User: The target is molybdopterin converting factor subunit 1 from Marinomonas.

Target sequence: MHKLDVVFFASLRESLGKEKVTIELDKVTSIEEIKQAVASLLDNPDPLFEEGIQASIDYNFARDSSKVDPESVKEVAFFPPVTGG

Starting nanobody, numbered sequentially: QVQLVESGGGLVQAGGSLKVSCAASGRTFSIYEMAWFRQAPGKEREFVSGIFWSGIAVYADSVKGRFTISRDNTKNTVSLQMDSLKPEDTAVYYCAAAQKNYYLRRLNDEGAYWGQGTQVTVSS

A model of the two together, with the target as the first chain:
Amino acid sequence: MHKLDVVFFASLRESLGKEKVTIELDKVTSIEEIKQAVASLLDNPDPLFEEGIQASIDYNFARDSSKVDPESVKEVAFFPPVTGG
Amino acid sequence: QVQLVESGGGLVQAGGSLKVSCAASGRTFSIYEMAWFRQAPGKEREFVSGIFWSGIAVYADSVKGRFTISRDNTKNTVSLQMDSLKPEDTAVYYCAAAQKNYYLRRLNDEGAYWGQGTQVTVSS
Repeated sequence: MHKLDVVFFASLRESLGKEKVTIELDKVTSIEEIKQAVASLLDNPDPLFEEGIQASIDYNFARDSSKVDPESVKEVAFFPPVTGG
Repeated sequence: QVQLVESGGGLVQAGGSLKVSCAASGRTFSIYEMAWFRQAPGKEREFVSGIFWSGIAVYADSVKGRFTISRDNTKNTVSLQMDSLKPEDTAVYYCAAAQKNYYLRRLNDEGAYWGQGTQVTVSS
């Protein structure tokens, strides 16, 4: 199993009441699957599933279908749409 | 329906290790998200660890770094390796199975199948 940090930024961090959680995985997975797993560690996961929530893999924009390889990826982040306004 | 049977509980000294297992029968094991919960006397049942069908593992803060969950889809089992055990870990450990669910840590009798539990006792 590899450890993966999942971080939350901006108003999403504030709404969730957490800035980071750590999960473990041993095979390639998707952002969507990571989002579901992370939700199980949150007291109130609803903000994570709001429309417009963005994701990144090691500081590069990602989609819900984007793949995460635990051998090479160190961080996944979720954040609200900033200045999308 | 699915039936869950836990095993491997027992008495162990503080600092020791123990492995509990859960055997599943019935419906296809791979469609379930699997979790361990525990209940100490006089306390509410609490989430310990979960493993998703995708293989992602999650842990409650109180056991992180000491417990390791795994699943074996060929044997239809989920296991919890418990290292560095403390008296506070004394509880009945329950295996639970639920179809896709955002809230593994909040499973209840209506949303999941539950085993009968296995006792883990950690003596000082």

Model: Every gain, loss or tie described here is a computational estimate, as is every structure, and none is measured.

User: Does Y59W + R106T weaken or strengthen the nanobody's grip?

Model: It is predicted to weaken it greatly. In CDR2, Trp59 lies against target Glu24 just as Tyr59 does. In CDR3, Thr106 loses the contact Arg106 makes with target Asp43. That loss may matter, but neither replacement is tested alone.

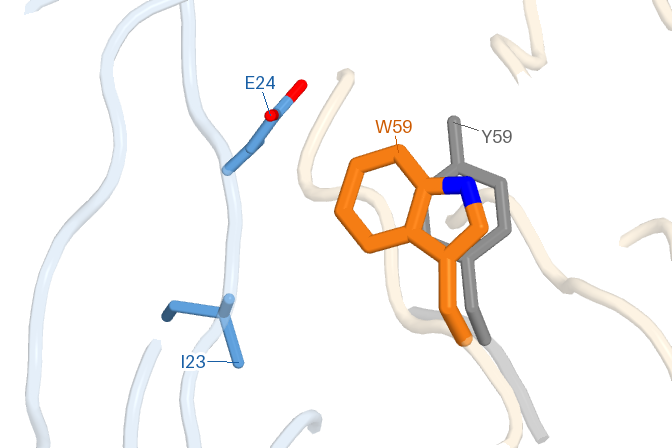
Y59W beside target Ile23 and Glu24, with the old side chain gray, the new one orange and target residues blue. Dashes in these pictures mark polar contacts in a single prediction; some don't hold up in repeat predictions, and the text doesn't count them.

User: Does F52W + Y59M + K100R + Y103Q leave binding intact?

Model: No, predicted binding suffers badly. Originally, CDR2's Phe52 and Tyr59 touch target Ala37 and Glu24. In CDR3, Lys100 grazes target Gln36, while Tyr103 rests on Pro45 and hydrogen-bonds to Asp46. The variant has no reliable modelled placement, so the cause is unclear.

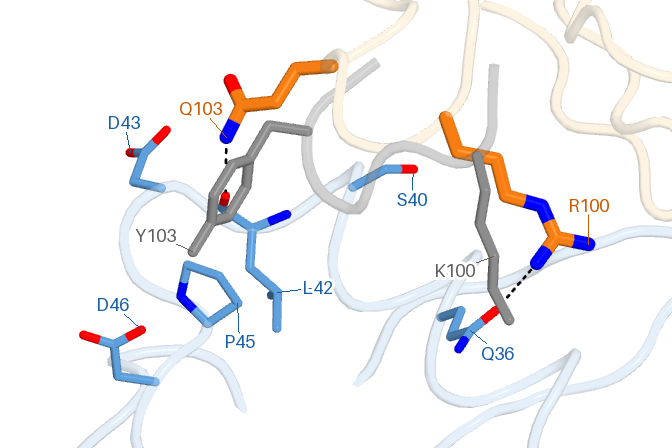
Y103Q and K100R near target Gln36, Pro45 and Asp46.

User: Would G55P + I56D + Y59H + R105S beat the best design so far?

Model: Probably not; it is predicted to fall far short, with no dependable binding position. CDR2's Ile56 normally nestles among target Ile23, Glu33, Ile34 and Ala37, a largely nonpolar patch where aspartate should be unwelcome. Serine also cannot reproduce CDR3 Arg105's salt bridge to target Asp43. Any of the four replacements could contribute.

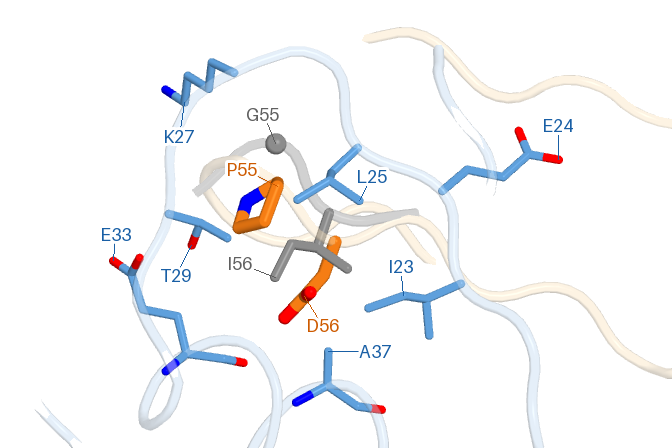
I56D and G55P, overlaid on the earlier pose, near target Ile23, Lys27 and Ala37.

User: If I56A + V58I were the only difference, would binding stay the same?

Model: No, it is expected to drop sharply, again without a trustworthy placement. Binder Val58 sits beside Ile56, against target Ile23, Ala37 and Leu41. Shrinking one side chain and enlarging the other may spoil a close hydrophobic fit.

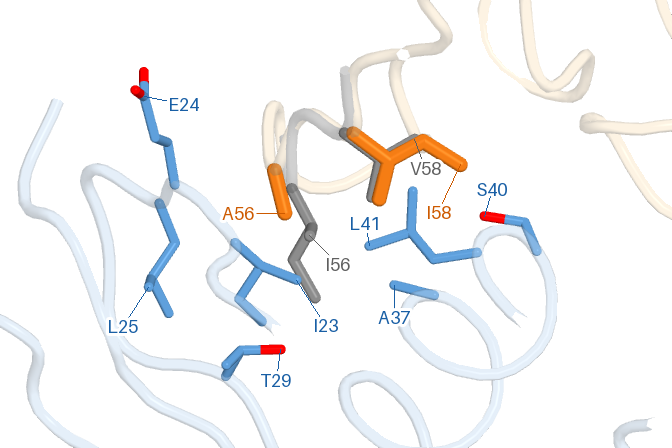
I56A and V58I, overlaid on the earlier pose, near target Ile23, Ala37 and Leu41.

User: Does A57R + N108T tighten or loosen the grip?

Model: It tightens the predicted grip, and this becomes the best design so far. Arg57 keeps Ala57's backbone hydrogen bond to the target strand at Glu24 and adds salt bridges to Glu24 and Asp26. CDR3 position 108 has no steady contact either way, so charge pairing is the likelier explanation.

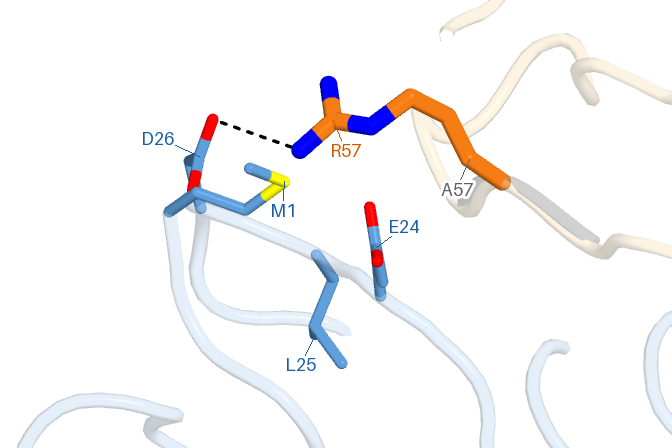
A57R beside target Glu24 and Asp26.

User: Does binding survive I56L + Y103D?

Model: No, it is predicted to be severely impaired, and the complex cannot be placed with confidence. Leucine changes the shape fitting against target Ile23 and Ile34, while aspartate removes the ring resting on target Pro45. Either could be responsible.

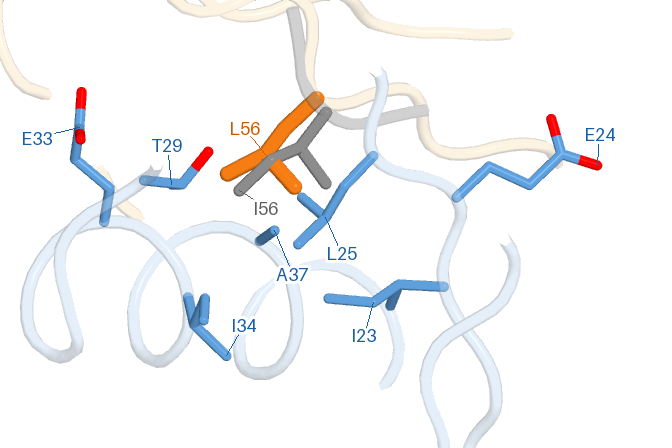
I56L among target Ile23, Glu33, Ile34 and Ala37.

User: Would F52D outperform the best design so far?

Model: Probably not; its predicted binding is far poorer. Phe52 covers Ala37 on the target helix, whereas Asp52 finds no steady partner, and binder Ser54 loses touch with target Glu33. A short, charged side chain seems a poor cover for a methyl group.

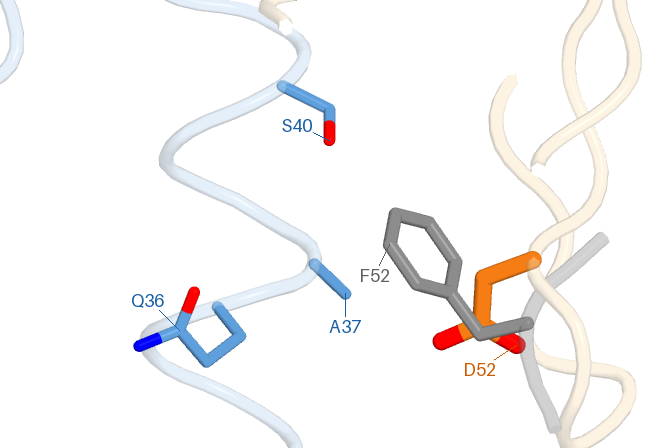
F52D near target Gln36, Ala37 and Ser40.

User: With E33D + F52Y + R57A + R105N, would binding be unchanged?

Model: No, it is predicted to decrease. Tyr52 adds hydrogen bonds to target Gln36 and Ser40, and Asn105 swaps the Asp43 salt bridge for a bond to Ser40's backbone. The binder's own residue 33, in CDR1, has no steady contact before or after. Ala57 gives up both salt bridges, plausibly outweighing the new bonds.

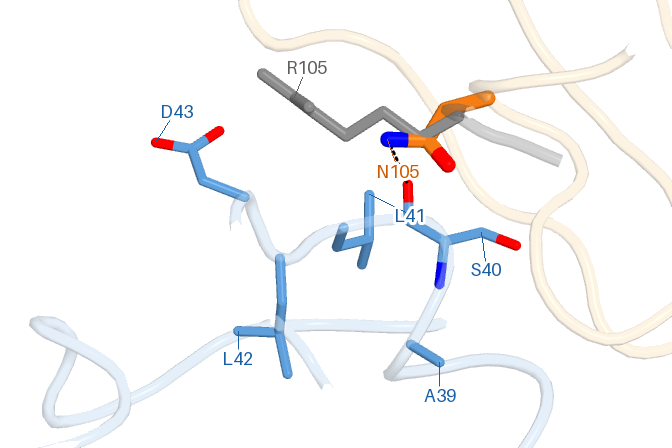
R105N near target Ser40, Leu42 and Asp43.

User: Does F52I + Y59F strengthen or weaken binding?

Model: It weakens predicted binding greatly. Ile52 still touches target Ala37 and adds Glu33, and Phe59 stays against Glu24. Binder Ile56 gains target Thr29, while Val58 loses Ile23. The hydrophobic patch may be seated differently, but these shifts hardly explain so large a drop.

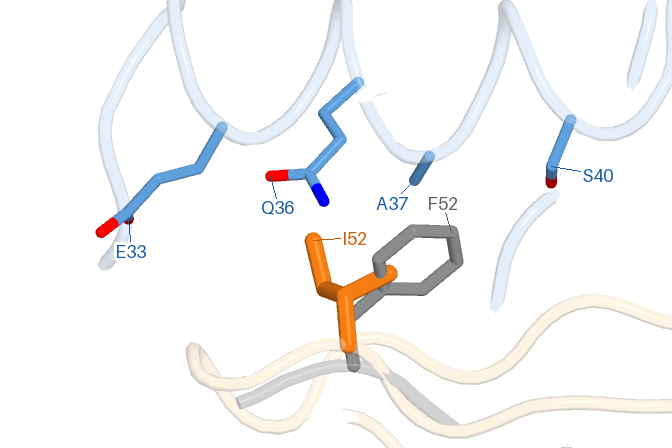
F52I near target Glu33 and Ala37.

User: Does Y102L leave binding intact?

Model: Yes, it is essentially untouched in the prediction. Although Tyr102 contacts the target in the starting nanobody, it has no steady partner in the best design so far, and neither does leucine. The tyrosine stays.

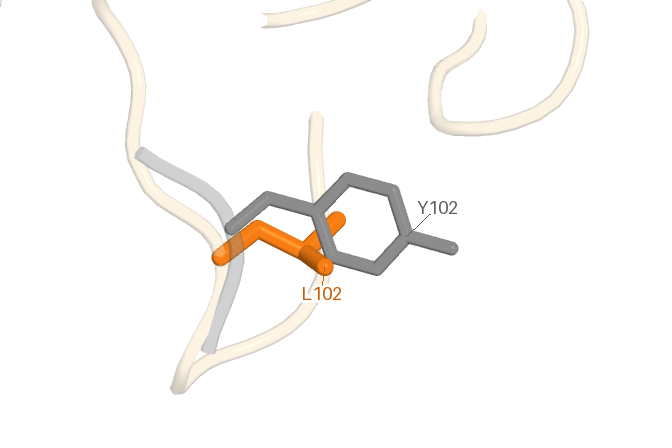
Y102L, with no target residue close enough to draw.

User: Would R105N alone beat the best design so far?

Model: Most likely, yes; predicted binding improves, and it is carried forward. Asn105 forgoes the salt bridge to target Asp43 but hydrogen-bonds to the backbone of Ser40 and Leu42, where the helix gives way to a loop. Binder Leu104 gains a backbone hydrogen bond to Ser40 too. The shorter amide apparently lets CDR3 settle closer.

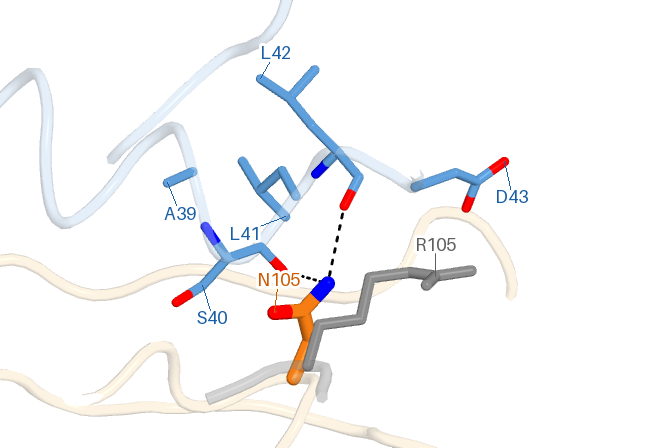
R105N beside target Ser40, Leu42 and Asp43.

User: If Y103P were the only change, would binding remain the same?

Model: Yes, it is computed to stay about level, so the replacement is not adopted. Tyr103 now lies against target Ala39, Pro45 and Phe49, while proline only brushes Ala39 and Ser40. Either the ring adds little, or proline's rigidity compensates.

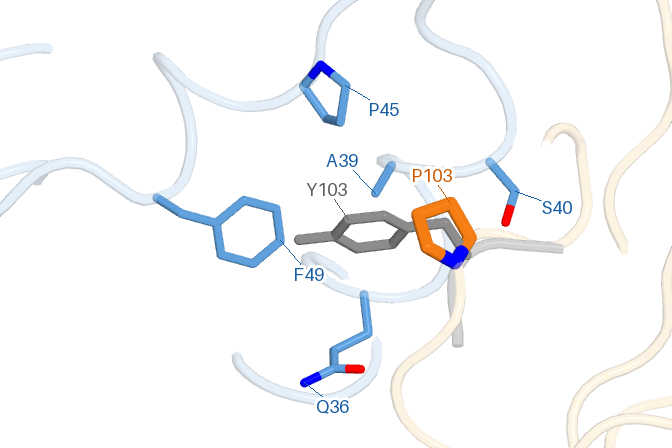
Y103P near target Ala39, Pro45 and Phe49.

User: Does F52L + N101R + Y103P + R106Q loosen or tighten the grip?

Model: It is predicted to tighten it, giving a new best design so far. Leu52 keeps phenylalanine's contacts with target Gln36 and Ala37, and Pro103 rests on Ala39. CDR3's Asn101 only skims target Gln36, but Arg101 lies against it and forms a salt bridge with target Glu33. Gln106 trades contact with target Pro45 for hydrogen bonds to the Leu42 and Asp43 backbone. The new polar bonds may explain the gain, despite binder Glu33 now sitting near the like-charged target Glu33, but no single replacement can be credited.

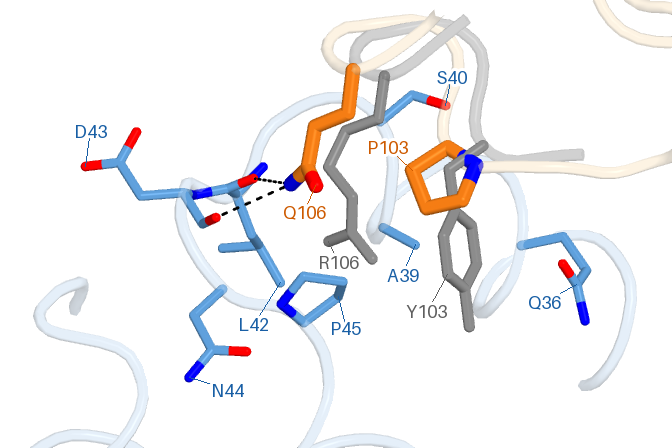
Y103P and R106Q near target Ala39, Leu42, Asp43 and Pro45.

User: Is binding preserved with L52I?

Model: No, it is predicted to fall steeply. Ile52 touches target Glu33 and Ala37 rather than Gln36 and Ala37. Binder Arg101 loses its salt bridge and its Gln36 contact, and Gln106 loses its bond to target Leu42, although binder Asp61 pairs with target Lys18. Both designs with Ile52 fare badly, suggesting that branching next to the backbone fits poorly here.

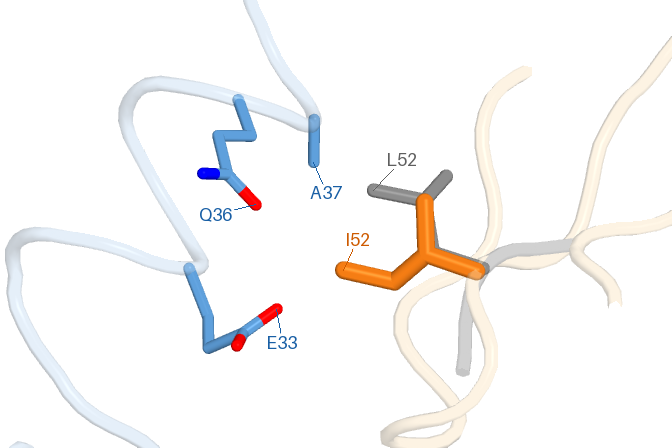
L52I beside target Glu33, Gln36 and Ala37.

User: Would G55Y overtake the best design so far?

Model: Probably not; they are predicted to be even. In CDR2, Gly55 grazes target Glu24, and tyrosine merely brushes Glu24 and Lys27. There seems to be room but little to gain, so glycine stays.

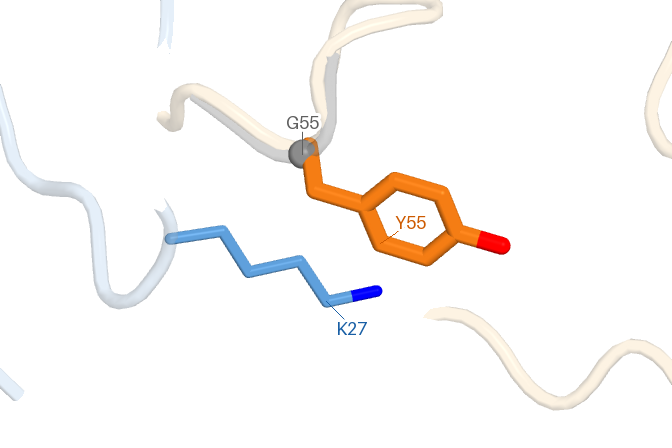
G55Y near target Lys27.

User: With L104I as the only difference, would binding hold steady?

Model: No, a large decrease is predicted. Ile104 loses the backbone hydrogen bond to target Ser40. Binder Leu52 also loses target Gln36, and Arg57 loses Asp26, though Ser54 gains a bond to Lys27. Isoleucine's branching may distort CDR3 and shift the whole binder.

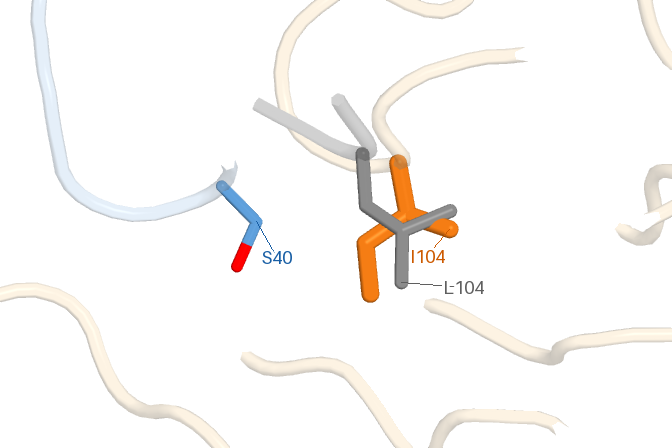
L104I beside target Ser40.

User: Which design is best overall?

Model: The one carrying F52L + A57R + N101R + Y103P + R105N + R106Q + N108T. Its interface is confidently modelled, and its predicted binding is far better than the starting nanobody's.

Final sequence: QVQLVESGGGLVQAGGSLKVSCAASGRTFSIYEMAWFRQAPGKEREFVSGILWSGIRVYADSVKGRFTISRDNTKNTVSLQMDSLKPEDTAVYYCAAAQKRYPLNQLTDEGAYWGQGTQVTVSS

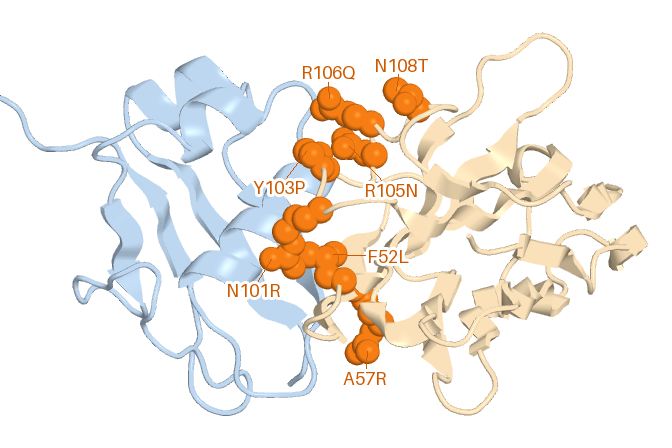
The final complex, with the target pale blue, the binder pale orange and side chains that differ from the start as orange spheres.

User: What does this target want from a binder?

Model: The predictions favor a hydrophobic CDR2 core, with Leu or Phe at 52, Ile56 and Val58 covering target Ile23, Ile34, Ala37 and Leu41. Around it, they favor arginines at 57 and 101, facing target Glu24, Asp26 and Glu33. In CDR3, they favor Leu104 and the amides Asn105 and Gln106, which bond to the target from Ser40 to Asp43. Binder positions 55, 102 and 103 tolerate the single replacements tried.

They disfavor Asp or Ile at 52 and Ile at 104. Every design altering Ile56, Val58 or Tyr59 also fares badly, though always alongside other replacements, so keeping those three is the cautious choice.